Client: How does a binder cover a surface where greasy side chains, charges and exposed backbone lie side by side? My target is a CMP/dCMP-type deaminase domain-containing protein from Hyphomicrobiales, and I have a 75-residue minibinder.

Target: MCNGVNRRHLIRLAGISVFASSVFNQSQAAAISSPKRTEDESYMRLALEEAKKGDFPFGAVIVRNGQVVATGHNTGIKSNDPTAHGEIAVIRDFVSRNASSELKGATIYTTGEPCPMCMGAILWCGFGRMVYGASIKQLSTRLGQIMISSSIIADAAQENKIEITGGVLGSEALALFK

Starting design: QLTEEELDAKQKAHSKEFLKAFKKFGELKKNAKSPEELAKIEAEFGAYQKQFNKKFDELTKLRKEAKKREKEENQ

This is the structural model for those sequences.
Amino acid sequence: MCNGVNRRHLIRLAGISVFASSVFNQSQAAAISSPKRTEDESYMRLALEEAKKGDFPFGAVIVRNGQVVATGHNTGIKSNDPTAHGEIAVIRDFVSRNASSELKGATIYTTGEPCPMCMGAILWCGFGRMVYGASIKQLSTRLGQIMISSSIIADAAQENKIEITGGVLGSEALALFK
Amino acid sequence: QLTEEELDAKQKAHSKEFLKAFKKFGELKKNAKSPEELAKIEAEFGAYQKQFNKKFDELTKLRKEAKKREKEENQ
Repeated sequence: MCNGVNRRHLIRLAGISVFASSVFNQSQAAAISSPKRTEDESYMRLALEEAKKGDFPFGAVIVRNGQVVATGHNTGIKSNDPTAHGEIAVIRDFVSRNASSELKGATIYTTGEPCPMCMGAILWCGFGRMVYGASIKQLSTRLGQIMISSSIIADAAQENKIEITGGVLGSEALALFK
Repeated sequence: QLTEEELDAKQKAHSKEFLKAFKKFGELKKNAKSPEELAKIEAEFGAYQKQFNKKFDELTKLRKEAKKREKEENQ
């Protein structure tokens, strides 16, 4: 039972509804927390090695169909661009050479849990899975963070459902911060 | 038998080699002169990545075994 506002329809029965706010009547794209997969450590290890090249020790790789298709690291100082995080760099590298539609369903491995900027970019690109090393909470013991988890951002997405796996080689990712 | 530390170092070196090879294959793909040449380069990289993953998994197994052995020695 909706508040009878209009058409955005609603419906179906169930009811629910009911007690819930009618602010969103479209399906919620909930993030799916998933366990580590066998191959995740190898790809995260590559992201860790890439991170060592960064202005800050943040690195990322993109995997599609079991193959690494892009790598990137933070270039915020080198590029005079505070938005040049490892996730942004790897996305930019990929789309400079490939159709952006090929990111749909791909997996991004990143050494640090994406900040809200990067998580939004990951969602806009249509990635099917994101895997991170050190969480925002862990990273906050080493440098300032925007303290909003990637899953909160993912849960707000209206269309793309993304799988999130955290903590893959997370202590090693955190150890890169001296 | 190698220590966990020695196996970790081998795994890091193995990963560095992959990143160098990935850059080289990227340059080869950029310079490919035909669809047939591109397909060959992509097939070679796919085979290389399978070998990399296999070796990585072998090193991971050995490293975990070494870690367990060393933990037991410290008890």

Consultant: It needs to bury the nonpolar parts without stranding polar groups. Here a target helix presents Leu46 among Glu41, Ser42, Arg45 and Glu49, beside a strand running from Gln67 to Thr71. Two binder helices lie across this site. All the structures and outcomes we discuss are computed predictions, not laboratory measurements.

Client: The first mutant is S15E/L19Y, in the binder's first helix. Ser15 only grazes the target's Arg45, Leu46 and Glu49, while Leu19 rests on Leu46 and Glu49.

Consultant: The calculation strongly disfavors it and finds no reliable placement for the binder. Glutamate near the target's Glu49 may be repelled, or tyrosine may be too bulky; the pair doesn't tell us which.

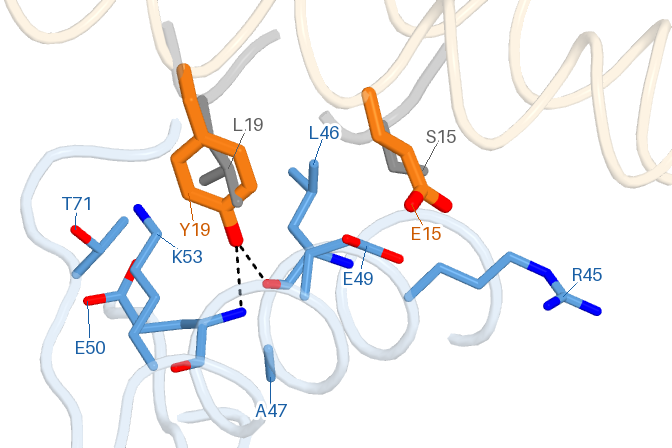
S15E/L19Y near the target's Arg45, Leu46, Glu49 and Glu50, with old side chains gray, new ones orange and target residues blue. Each close-up shows one of several predicted models, with close polar atoms joined by dashes; the text follows the consensus of the predictions, so the two can differ.

Client: What about F18M? The binder's Phe18 lies against the target's Leu46 and Val68, between helix and strand.

Consultant: That is heavily disfavored, with no dependable docking. Methionine is also nonpolar, but a flexible chain probably cannot replace a broad, rigid ring here.

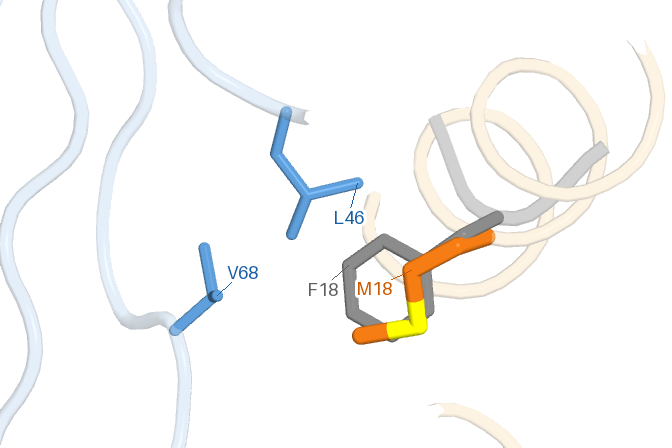
F18M beside the target's Leu46 and Val68.

Client: In the second helix, take Q49L/F56Y. Gln49 hydrogen-bonds to the backbone of the target's Gly66 and Val68 and touches Gln67 and Val68. Phe56 leans on the target's Glu41, Ser42 and Arg45.

Consultant: The calculation disfavors this by a wide margin, and the binder's position becomes uncertain. Leucine's side chain cannot make those hydrogen bonds, a plausible cost, though the tyrosine may contribute.

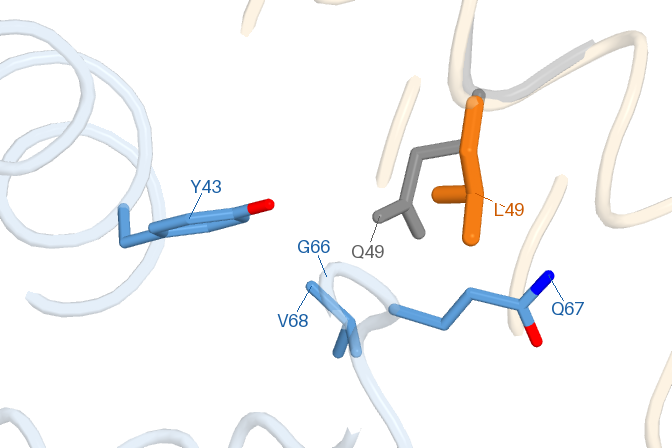
Q49L laid onto the earlier design's pose, near the target's Tyr43, Gly66, Gln67 and Val68.

Client: And L19A/F22Y? Leu19 covers the target's Leu46 and Glu49, and Phe22 lies along its strand from Val68 to Thr71.

Consultant: Strongly disfavored, with no convincing complex. Alanine removes nonpolar bulk, while tyrosine adds a hydroxyl that needs room and a partner. Either could be responsible.

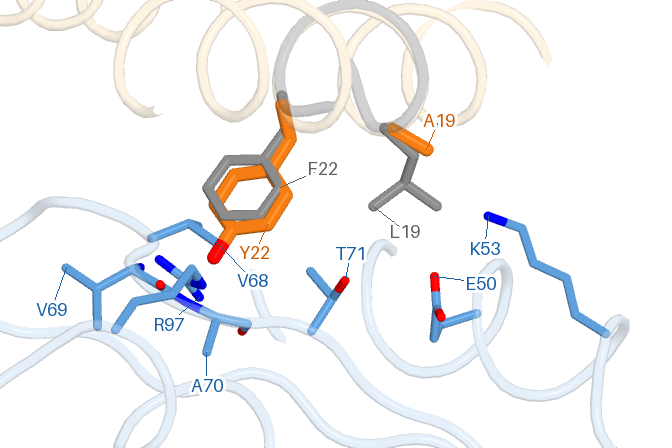
L19A/F22Y laid onto the earlier design's pose, near the target's Glu50 and Val68 to Thr71.

Client: Suppose L19G alone replaces that leucine over the target's Leu46 and Glu49.

Consultant: It too is sharply disfavored, and no clear binding arrangement emerges. Leucine's contacts likely matter, although glycine can also destabilize the binder's helix.

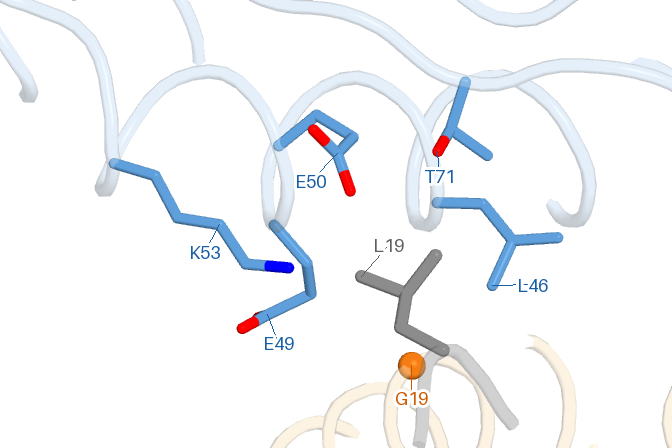
L19G near the target's Leu46, Glu49 and Glu50.

Client: How does Q49Y/F56Y fare? Again Gln49 bonds to the target's backbone, and Phe56 sits over its Glu41, Ser42 and Arg45.

Consultant: The calculation strongly disfavors it and cannot place it reliably. Tyrosine may be unable to reproduce glutamine's bonding geometry. But both mutants at binder position 49 include F56Y, so the effects remain entangled.

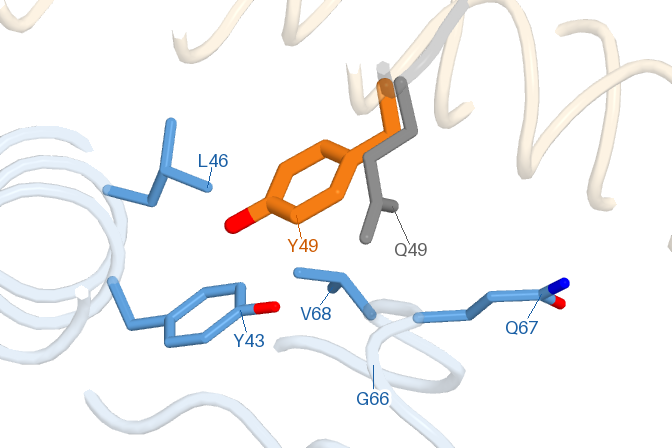
Q49Y near the target's Tyr43, Leu46 and Gly66 to Val68.

Client: Then F22H, changing the ring that lies on the target's Val68, Val69, Ala70 and Thr71?

Consultant: Heavily disfavored, without a trustworthy pose. Histidine is smaller and more polar. Together with the mutant containing F22Y, this suggests the strand prefers a wholly nonpolar ring.

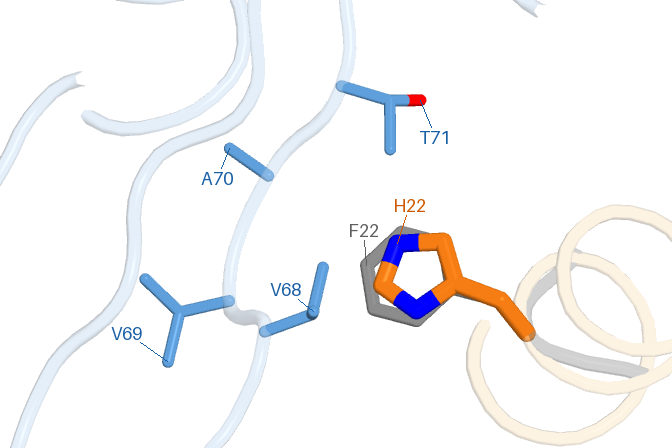
F22H laid onto the earlier design's pose, beside the target's Val68 to Thr71.

Client: What does F18I do, where Phe18 spans the target's Leu46 and Val68?

Consultant: It is disfavored by a large margin, and the docking is again uncertain. Neither isoleucine nor methionine substitutes, so phenylalanine's shape and size seem to matter beyond its greasiness.

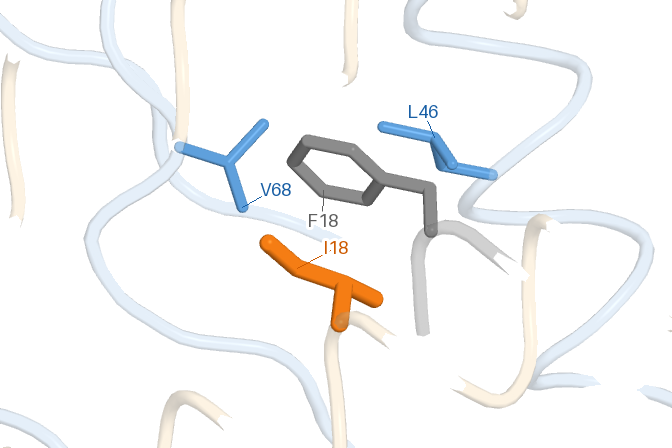
F18I beside the target's Leu46 and Val68.

Client: Next is F56D, replacing the ring against the target's Glu41, Ser42 and Arg45.

Consultant: The calculation strongly favors it, making this the best design so far. Asp56 touches and hydrogen-bonds to Ser42 and forms a salt bridge with Arg45. The binder's Thr60 also gains a hydrogen bond to Arg45, while Gln49 loses its bond to the target's Gly66. A small carboxylate apparently satisfies this polar patch, which a ring could only cover.

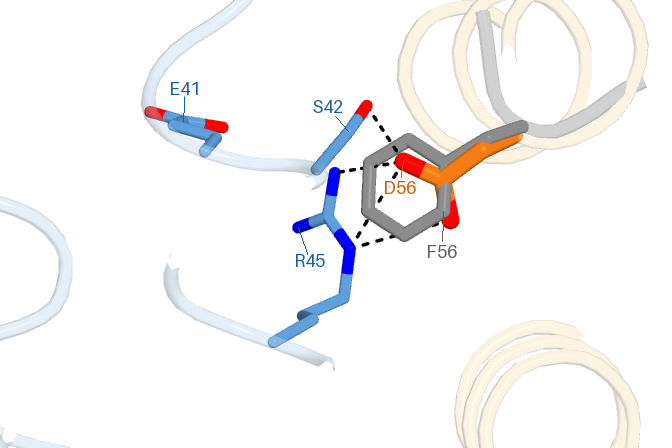
F56D beside the target's Glu41, Ser42 and Arg45.

Client: With Asp56 carried forward, consider S15L. Ser15 still hardly reaches the target's Arg45, Leu46 and Glu49.

Consultant: That mutant is strongly disfavored. Leu15 does press against those residues, while the binder's Leu19 loses touch with the target's Glu50. The contacts don't explain so large a setback, though leucine may crowd the space.

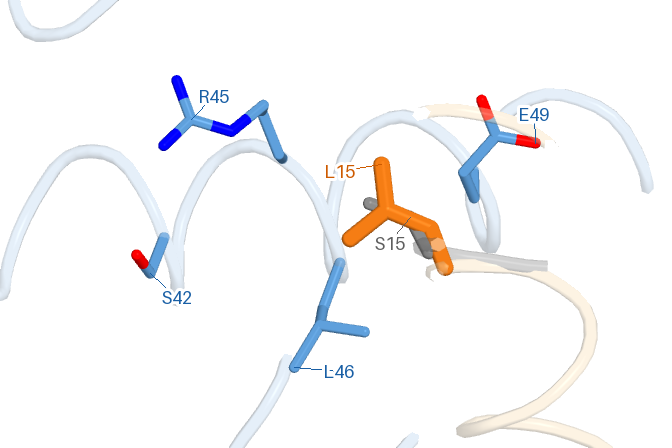
S15L near the target's Ser42, Arg45, Leu46 and Glu49.

Client: What about K12Y/L19R? The binder's Lys12 skims the target's Glu49 and Lys52, and Leu19 in this design contacts Leu46, Glu49 and Glu50.

Consultant: The calculation comes out firmly against it, a large setback with no credible placement. Arginine might seem suited to the glutamates, but it probably covers Leu46 poorly. Tyr12 could share the blame.

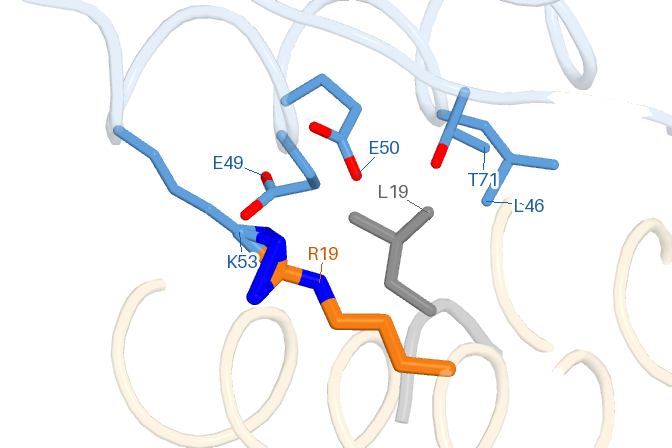
L19R near the target's Leu46, Glu49 and Glu50.

Client: And K16R/F52D? The binder's Lys16 just brushes the target's Glu49, and its Phe52 rests on Leu46.

Consultant: Heavily disfavored. Arg16 lies against Glu49 and makes a salt bridge with it, but also approaches the target's like-charged Lys52. The binder's Gln49 regains its bond to Gly66, while Asp52 keeps no steady contact. I suspect uncovering Leu46 outweighs the gains, though neither swap is isolated.

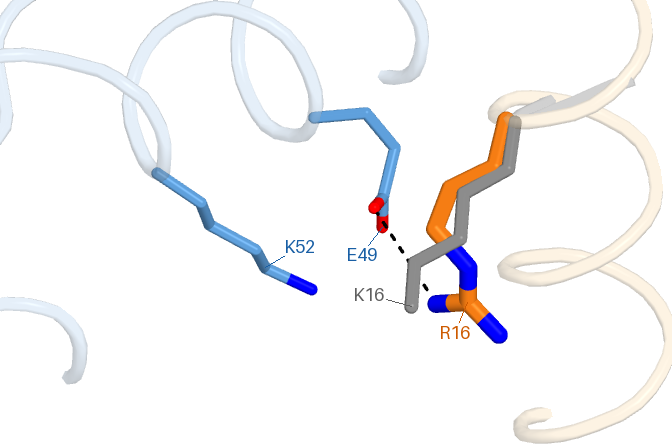
K16R beside the target's Glu49 and Lys52.

Client: T60Y changes the binder threonine that hydrogen-bonds to the target's Arg45. What happens?

Consultant: It is disfavored, though less severely. Tyr60 lies against the target's Glu41 instead, and that contact apparently fails to repay the lost hydrogen bond.

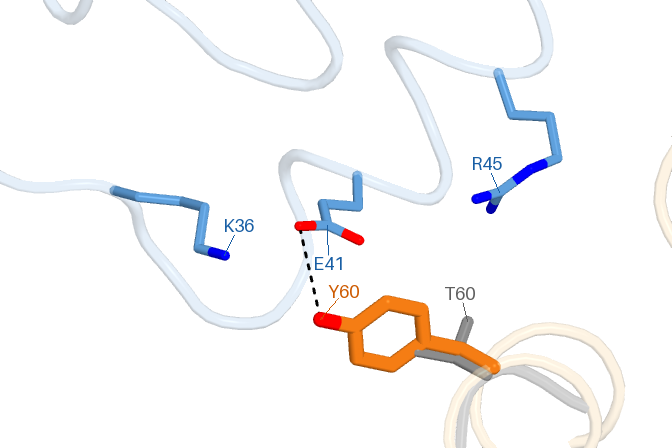
T60Y near the target's Lys36, Glu41 and Arg45.

Client: Consider L19Q/Q49M. Leu19 meets the target's Leu46, Glu49 and Glu50; Gln49 touches its Gln67 and bonds to the Val68 backbone.

Consultant: The calculation strongly disfavors the pair, leaving the binding mode unresolved. One swap puts a polar group over a nonpolar spot, and the other removes a backbone partner. Both are plausible costs.

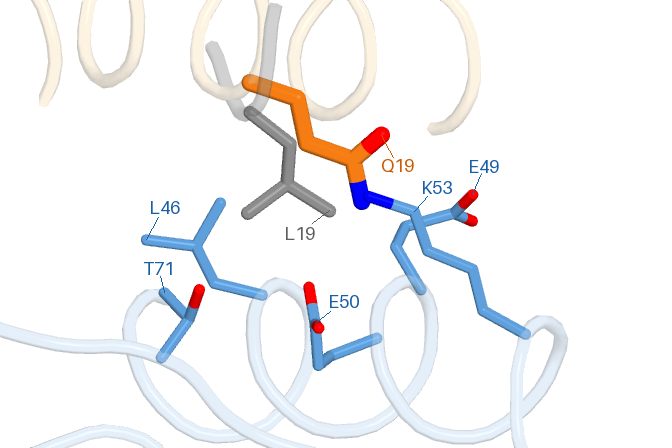
L19Q near the target's Leu46, Glu49 and Glu50.

Client: How about S15V, at the serine that makes only glancing contact with the target's Arg45, Leu46 and Glu49?

Consultant: This is favored and becomes the best design so far. Val15 nestles against those residues, and the binder's Asn53 gains a hydrogen bond to the target's Tyr43. Leu19 loses Glu50, just as with S15L, so that loss cannot explain their opposite outcomes. Valine probably fills a gap too tight for leucine.

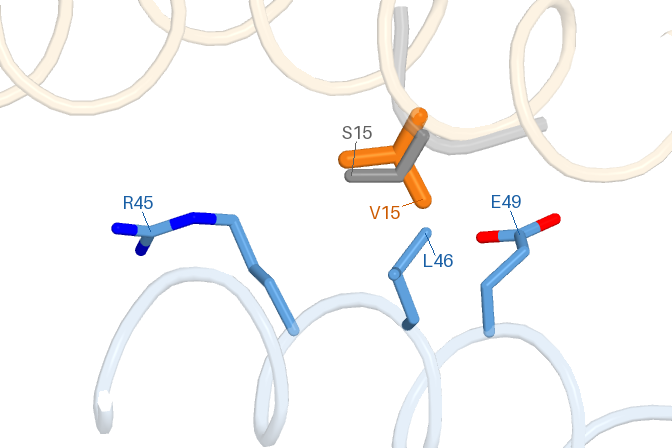
S15V beside the target's Arg45, Leu46 and Glu49.

Client: Keeping Val15 and Asp56, take F45Y/N53M in the second helix. The binder's Phe45 touches the target's Gln67, and Asn53 has that bond to Tyr43.

Consultant: The calculation favors it, so both swaps join the best design so far. Tyr45 hydrogen-bonds to the target's Val68 backbone, and Met53 spreads over its Glu39, Ser42 and Tyr43. The binder's Gln49 adds hydrogen bonds to Tyr43 and the Gly66 backbone. Both better packing and better bonding may help, but I cannot divide the credit.

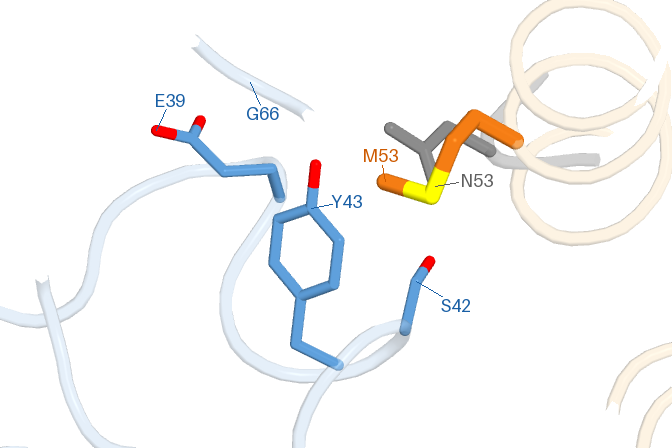
N53M near the target's Glu39, Ser42, Tyr43 and Gly66.

Client: What if M53A then shortens the side chain lying on the target's Glu39, Ser42 and Tyr43?

Consultant: That is disfavored, so methionine stays. Ala53 has no lasting contact, and the binder's Gln49 loses its bond to Tyr43. Methionine's reach seems useful and may help position Gln49, although this compares it only with alanine, not the original asparagine.

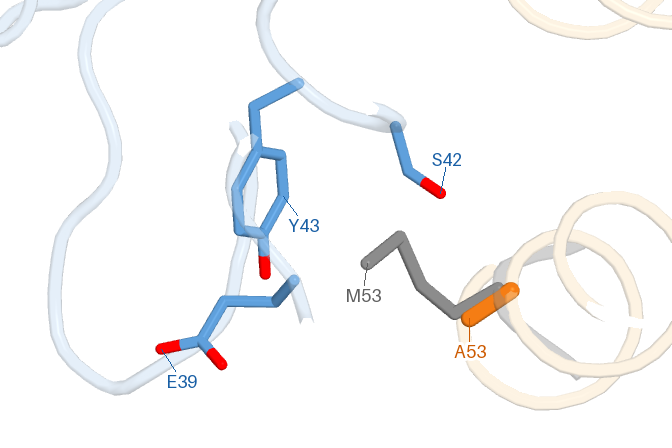
M53A near the target's Glu39, Ser42 and Tyr43.

Client: Which design comes out best overall?

Consultant: The one carrying S15V/F45Y/N53M/F56D. The calculation strongly favors it over the start and models its interface with confidence, although real binding remains unknown.

Final design: QLTEEELDAKQKAHVKEFLKAFKKFGELKKNAKSPEELAKIEAEYGAYQKQFMKKDDELTKLRKEAKKREKEENQ

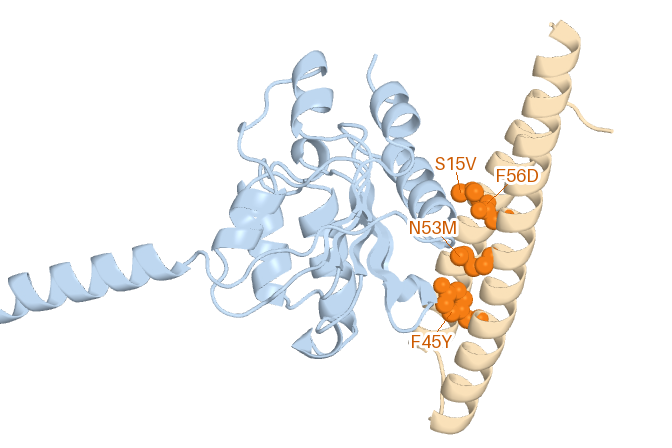
The whole final complex, with the target pale blue, the binder pale orange and side chains that differ from the start as orange spheres.

Client: So what does this target want from a binder?

Consultant: The predictions favor a closely fitted nonpolar center. The binder's Phe18, Leu19 and Phe52 surround the target's Leu46, compact Val15 fills in beside them, and Phe22 covers the strand. Single swaps support the choices at 15, 18, 19 and 22, while the case for Phe52 rests on a paired swap.

Around that center, they favor polar groups with specific partners. The binder's Asp56 and Thr60 engage the target's Arg45, with Asp56 also bonding to Ser42. Its Tyr45 and Gln49 meet the backbone at Val68, though neither is changed alone in any mutant. A long side chain such as methionine at binder position 53 reaches the target's Tyr43.

They argue against replacing the central phenylalanines, shrinking Leu19 or making it polar, putting leucine at 15 or tyrosine at 60, and trimming 53 to alanine. Added contacts alone do not guarantee better predicted binding: each side chain has to suit the size and chemistry of the patch it faces.